# Edits to a minibinder against a DUF4192 family protein

The target was a DUF4192 family protein from Schumannella. Its site comprised a largely hydrophobic strand, neighbouring helices and loops bearing acidic residues.

Target sequence: MTIPDHDQTVMTPLDSDALVLRRAEELIGAPVRDQLWLLLLDRADVQLPVLLPIDDLPERPDALAREGIGDVLRLLRAETDARAVVAVFERPGAHALPPRDRDWVRLLSEVAPLSDVRLRACLLAGERGVRWIAPDDWA

Starting binder, 89 residues: DDEEEEEEALEELEEYFEENKEELEKLLKNSFKVYKKDNKVVIHIDLGDLIEGDDIREEVMFKAFEKLDKKMKKLIVKLFLVLIKFLKR

All structures and binding outcomes were computed, and none was measured. Edited residues belong to the binder; residues of the target are marked as such.

1. The first variant changed asparagine 39 to methionine, aspartate 46 to alanine, lysine 78 to glutamate and leucine 83 to alanine. The starting design, initially the running best, could not be placed reliably on the target, so its contacts were unknown. Carrying these edits, the binder was predicted to be impaired in binding, and it remained unplaced.

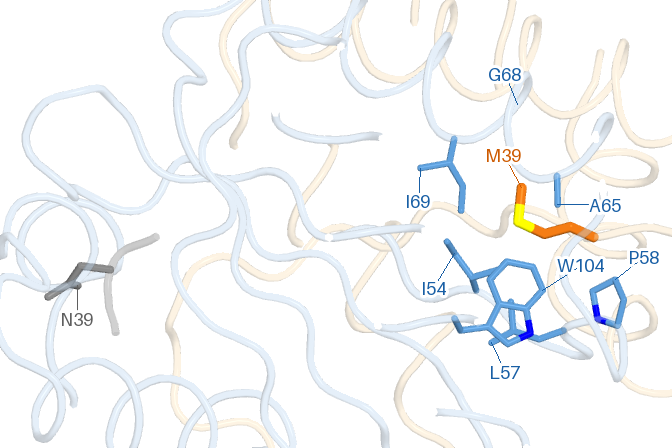
Asparagine 39 to methionine is superposed near target Ile54, Leu57 and Trp104, with the old side chain gray, the new orange and target residues blue. Only one of the repeated predictions is pictured each time, with dashes for its possible hydrogen bonds; the text follows the consensus of the predictions, so the two can differ.

2. Histidine 44 to tyrosine, in strand 2, was combined with aspartate 49 to lysine in helix 2, and valine 82 to histidine and lysine 85 to glutamate in helix 4. These changes decreased predicted affinity, with no dependable structure to explain why.

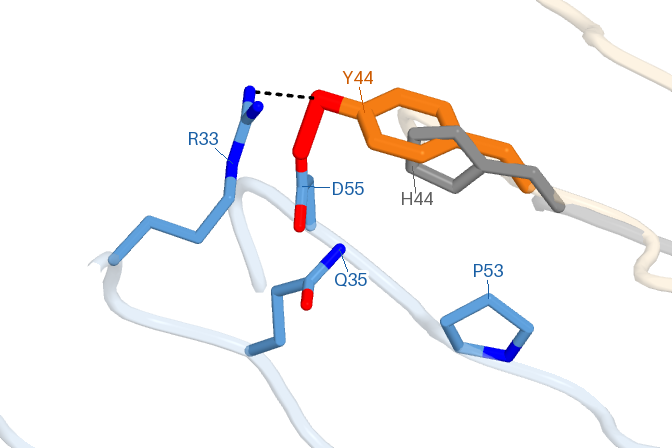
Histidine 44 to tyrosine is shown with target Gln35, Pro53 and Asp55.

3. Lysine 40 to phenylalanine, in strand 2, accompanied phenylalanine 86 to leucine, in helix 4. The pair rendered the modelled binder about as sticky as before, and its position stayed uncertain.

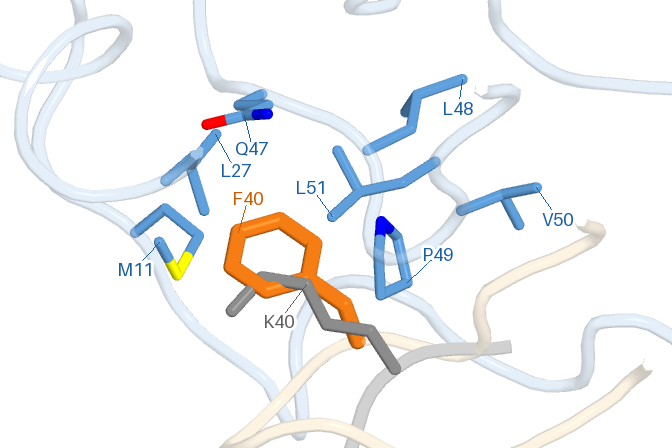
Lysine 40 to phenylalanine is shown with target Leu27, Pro49 and Leu51.

4. Leucine 47 to proline, in helix 2, came with lysine 85 to methionine and phenylalanine 86 to tyrosine. According to the model, they likely diminished binding. Proline may have strained the helix, but no reliable contacts were available.

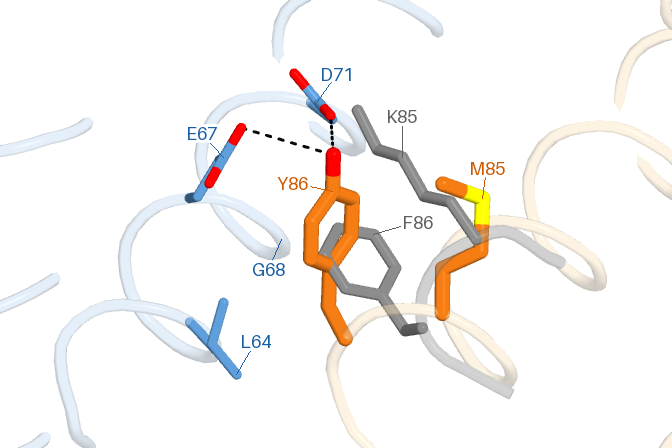
The edits to Met85 and Tyr86 appear with target Leu64, Glu67 and Asp71.

5. The edits were lysine 29 to alanine in a loop, valine 41 to isoleucine in strand 2, and leucine 83 to phenylalanine and phenylalanine 86 to leucine in helix 4. Computed binding was essentially unaltered, and the interface was unresolved.

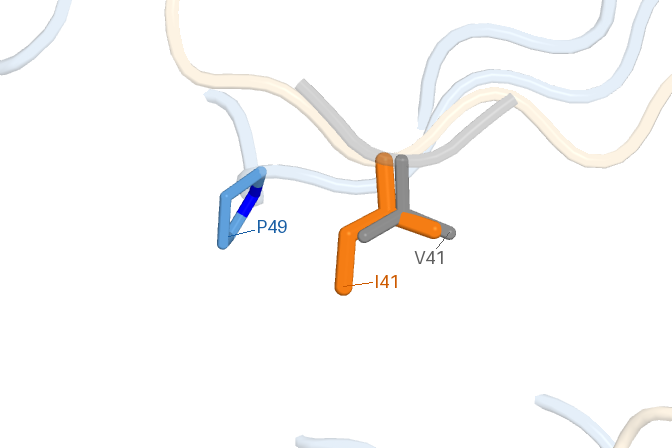
Valine 41 to isoleucine is shown with target Pro49.

6. Leucine 75 to lysine and leucine 79 to lysine put charges on helix 4. With them, predicted binding was impaired. Loss of hydrophobic surface was a possible cause, although no dependable structure supported this.

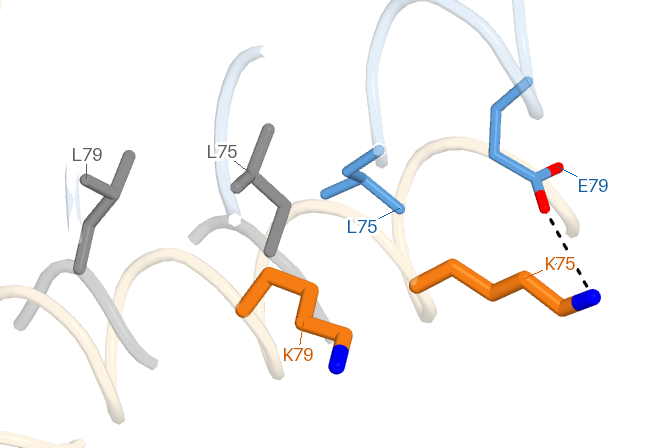
The edits to Lys75 and Lys79 are superposed near target Leu75 and Glu79.

7. Valine 42 to aspartate, glycine 48 to lysine and leucine 75 to tryptophan altered strand 2, helix 2 and helix 4, respectively. Together they lowered predicted affinity, for reasons the uncertain placement left open.

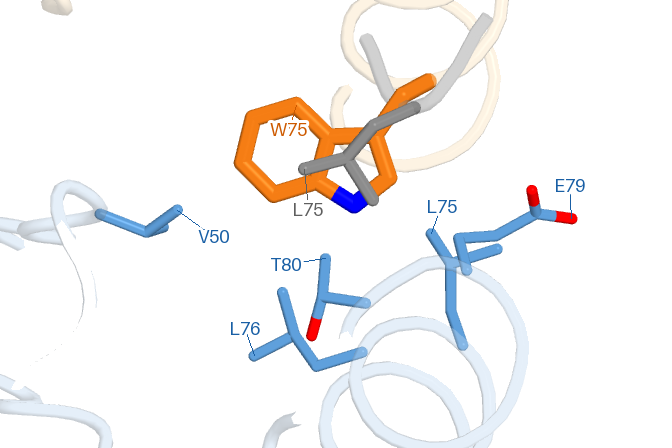
Leucine 75 to tryptophan is shown with target Leu75, Leu76 and Glu79.

8. Lysine 40 to tryptophan was paired with valine 82 to glutamine. The modelled binder was not appreciably more or less sticky and had no settled position, so the starting design remained the running best.

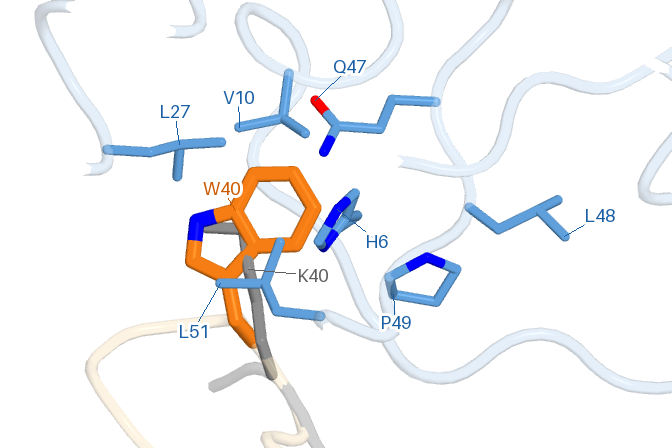
Lysine 40 to tryptophan is shown with target Leu27, Pro49 and Leu51.

9. This variant changed lysine 40 to arginine, aspartate 46 to asparagine, glycine 48 to alanine and phenylalanine 80 to tyrosine. The model indicated greatly enhanced binding, and it became the running best, with a defined interface. Arg40 lay against target Leu27, Pro49 and Leu51, though near the like charge of target Arg23. Asn46 touched target Asp55 and hydrogen-bonded to target Asp56, which Ala48 also touched; Tyr80 made no lasting contact. Removing a negative charge beside these aspartates plausibly relieved repulsion, but no edit was isolated.

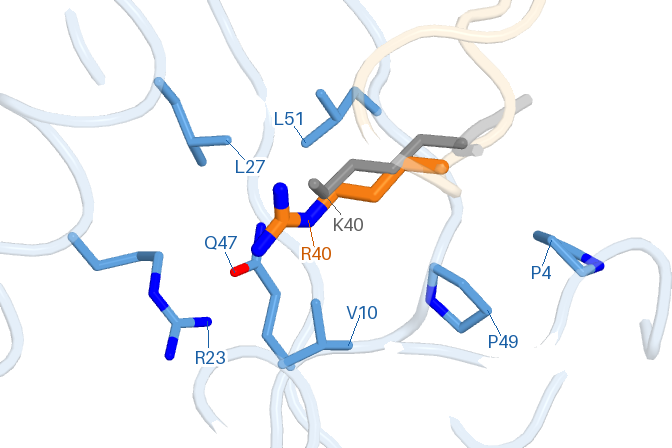
Lysine 40 to arginine is shown with target Arg23, Leu27 and Pro49.

10. Leucine 47 to valine came with arginine 89 to asparagine. Leu47 had contacted target Ile54, Asp56 and Leu57 and formed a backbone hydrogen bond with target Asp55; terminal Arg89 had touched target Leu64. Computed binding was far weaker, and the defined placement was lost. Shorter, beta-branched valine may have fitted the leucine site poorly.

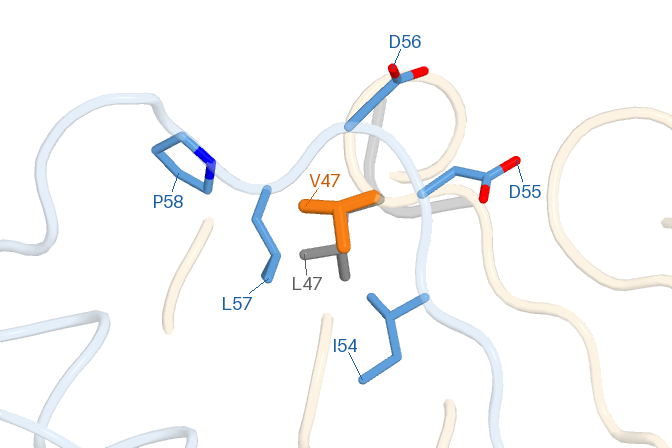
Leucine 47 to valine is shown with target Ile54, Asp55 and Leu57.

11. Histidine 44 to lysine and leucine 47 to glutamate replaced that same leucine and a histidine hydrogen-bonded to target Gln35 and Asp55. Relative to the running best, predicted binding was impaired. The binder shifted: Lys44 lost those bonds and approached target Arg33, Glu47 held no steady contact, and binder Ile45 lost its backbone bond to target Pro53. Both new charges may have met repulsion, lysine from the arginine and glutamate from the target aspartates.

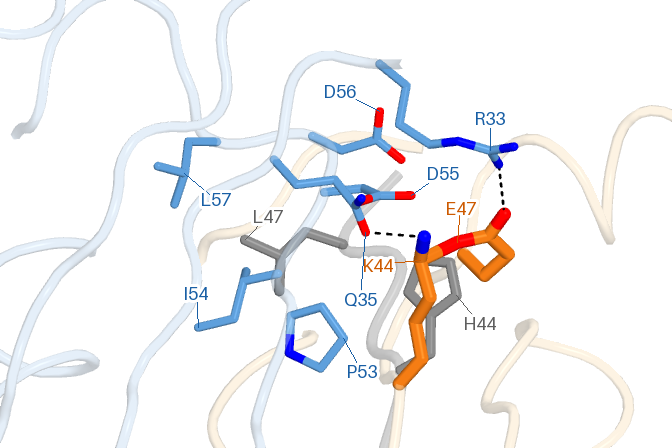
The edits to Lys44 and Glu47 appear with target Arg33, Gln35 and Asp55.

12. Valine 82 to isoleucine accompanied phenylalanine 86 to methionine. Val82 had touched target Asp71 and Val72, and Phe86 target Ala65, Gly68 and Ile69. The pair increased predicted affinity and was carried forward. Ile82 additionally reached target Gly68 and Leu75, while Met86 kept the partners of phenylalanine. Fuller packing between helices perhaps outweighed losses elsewhere, including the salt bridge from binder Lys85 to target Asp71.

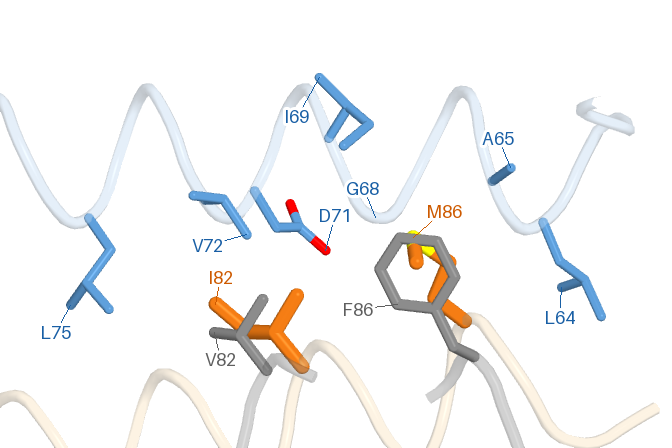
The edits to Ile82 and Met86 appear with target Gly68, Val72 and Leu75.

13. Alanine 48 to proline and, in a loop, leucine 68 to methionine replaced residues touching target Asp56 and Met1, respectively. They rendered the modelled binder far less sticky, with no reliable placement. Proline may have distorted the backbone next to binder Leu47.

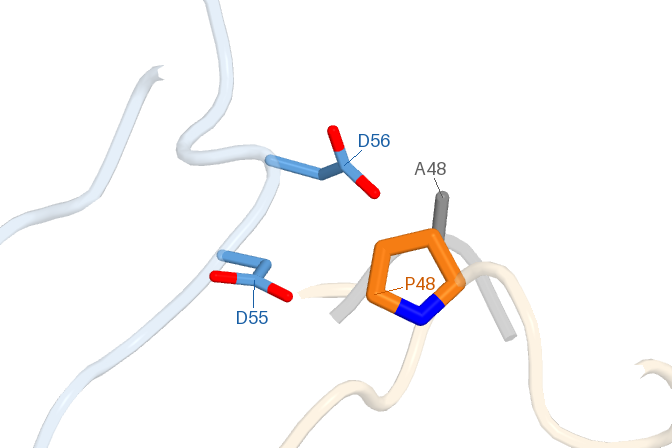
Alanine 48 to proline is shown with target Asp55 and Asp56.

14. The edits were arginine 40 to alanine, isoleucine 45 to lysine, leucine 47 to methionine and leucine 87 to methionine. The first three residues had lined the target strand, with Ile45 touching target Ile54 and backbone-bonded to target Pro53 and Asp55; Leu87 had grazed target Pro58. By the model's account, binding likely fell sharply. The binder moved, Lys45 formed a salt bridge with target Glu90, and the other new residues made little or no contact. Losing hydrophobic contacts along the strand probably disrupted the pairing.

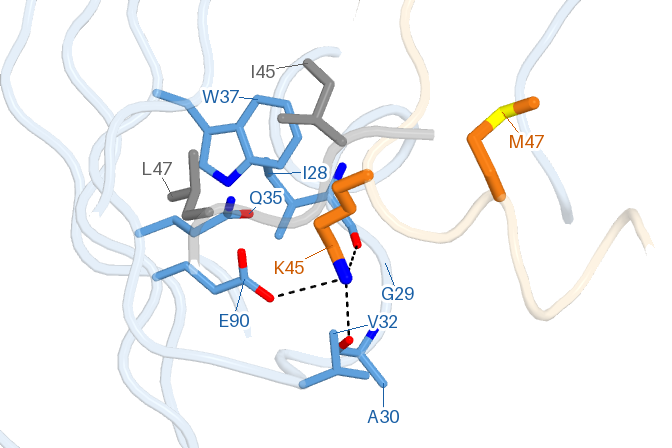
The edits to Lys45 and Met47 are superposed near target Ile28, Trp37 and Glu90.

15. Isoleucine 45 to valine, isoleucine 82 to lysine and lysine 88 to arginine replaced residues that respectively met target Ile54, lay along the target helix and brushed target Leu64. Computed binding was much weaker. Val45 kept its backbone bonds but lost target Ile54, Lys82 retained only target Asp71, and Arg88 stayed peripheral. This suggested that backbone pairing needed the support of hydrophobic side chains.

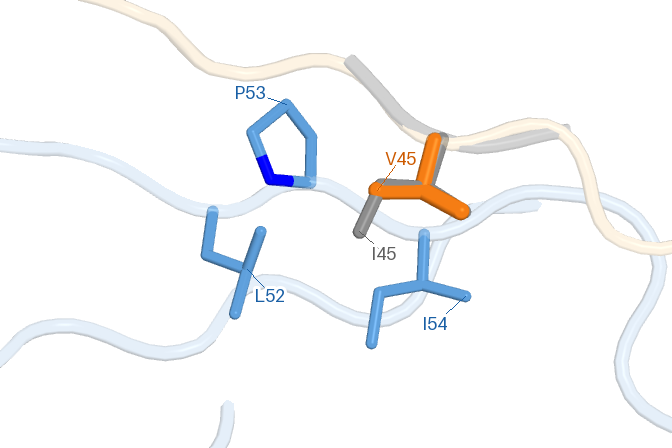
Isoleucine 45 to valine is shown with target Leu52, Pro53 and Ile54.

16. This variant changed lysine 67 to leucine, methionine 86 to phenylalanine and arginine 89 to leucine. Loop residue Lys67 had grazed target Met1, Met86 had contacted target Ala65, Gly68 and Ile69, and Arg89 had touched target Leu64 and formed a salt bridge with target Asp62. So edited, the binder was predicted to be severely impaired and could not be placed. Because Phe86 had previously allowed a defined interface, losing Arg89 was a plausible contributor.

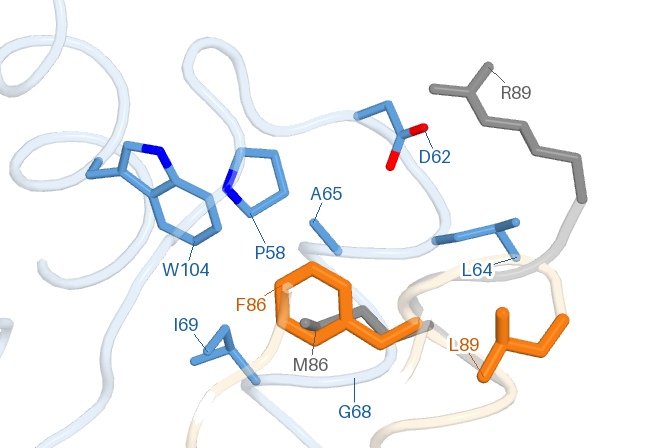
The edits to Phe86 and Leu89 appear with target Asp62, Leu64 and Ala65.

17. Lysine 67 to arginine and leucine 83 to phenylalanine replaced residues in marginal contact with target Met1 and Val72, respectively. The changes raised predicted affinity, and both were kept. Arg67 had no stable partner, whereas Phe83 rested against target Val72. The larger ring may have offset losses such as the hydrogen bond of binder Asn46, although variant 5, which included it before any interface was defined, showed no gain.

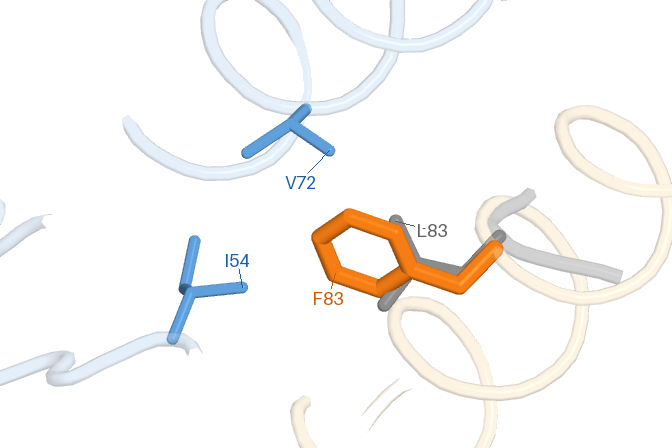
Leucine 83 to phenylalanine is shown with target Ile54 and Val72.

18. The edits were tyrosine 35 to arginine, isoleucine 43 to phenylalanine, lysine 71 to tyrosine and lysine 78 to arginine. Ile43, in strand 2, had contacted target Val50 and Leu52 and bonded to the backbone of target Leu51. Lys78 had touched target Leu75 and formed a salt bridge with target Glu79; the other two lacked steady contacts. The modelled binder became far less sticky and lost its placement. Phe43 may have been too bulky for the paired strands, though effects on the binder's fold were also possible.

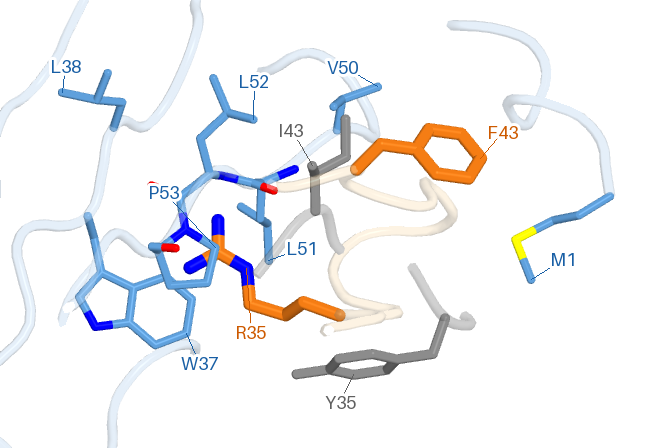
The edits to Arg35 and Phe43 are superposed near target Val50, Leu51 and Leu52.

19. Arginine 40 to phenylalanine came with methionine 72 to serine and lysine 78 to tyrosine. Arg40 had sat on a hydrophobic patch near target Arg23, Met72 had lacked a steady partner, and Lys78 had engaged target Leu75 and Glu79. The model suggested enhanced binding, and all three were retained. Phe40 covered target Leu27, Gln47, Pro49 and Leu51, Tyr78 kept only target Leu75, and Ser72 stayed unengaged. Binder Glu6 gained contacts with target Thr80 and Asp81. An uncharged ring plausibly suited the patch once the binder was seated, since variant 3, also carrying Phe40, had shown no gain.

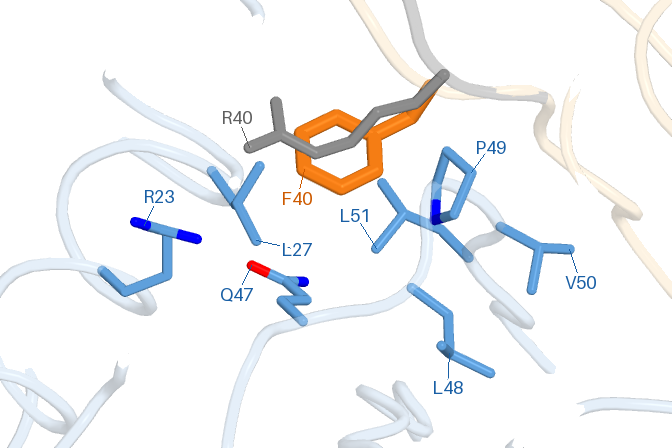
Arginine 40 to phenylalanine is shown with target Arg23, Leu27 and Leu51.

Variant 19 was the best overall, with predicted binding far better than the start. It combined the edits of variants 9, 12, 17 and 19, with Phe40 superseding Arg40.

Final sequence: DDEEEEEEALEELEEYFEENKEELEKLLKNSFKVYKKDNFVVIHINLADLIEGDDIREEVMFKAFERLDKKSKKLIVYLYLIFIKMLKR

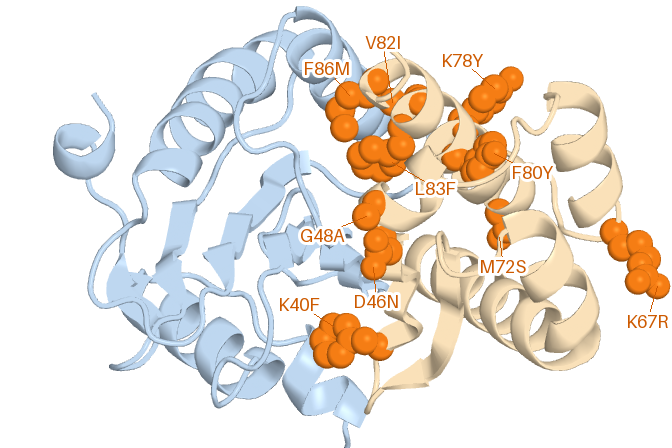
The final complex shows the target in pale blue and the binder in pale orange, with side chains differing from the start as orange spheres.

The predictions favored a binder whose residues 41 to 47 paired backbones with target Pro49 to Asp55. On the binder, this went with a hydrophobic ring at 40, isoleucines at 43 and 45, a hydrogen-bonding histidine at 44, and neutral Asn46 and small Ala48 beside the target aspartates. Every variant replacing Leu47 was predicted to bind worse. Helix 4 supplied a second surface, where binder Leu75, Tyr78, Leu79, Ile82, Phe83 and Met86 laid largely nonpolar side chains along the target helix, flanked by salt bridges from Lys74 and Lys85 to target Glu79 and Glu67.

The predictions disfavored charges at binder positions 45, 47, 75, 79 and 82, proline at 47 or 48, added bulk at 43 and loss of Arg89. Because edits always came in groups, each positional preference remained an inference.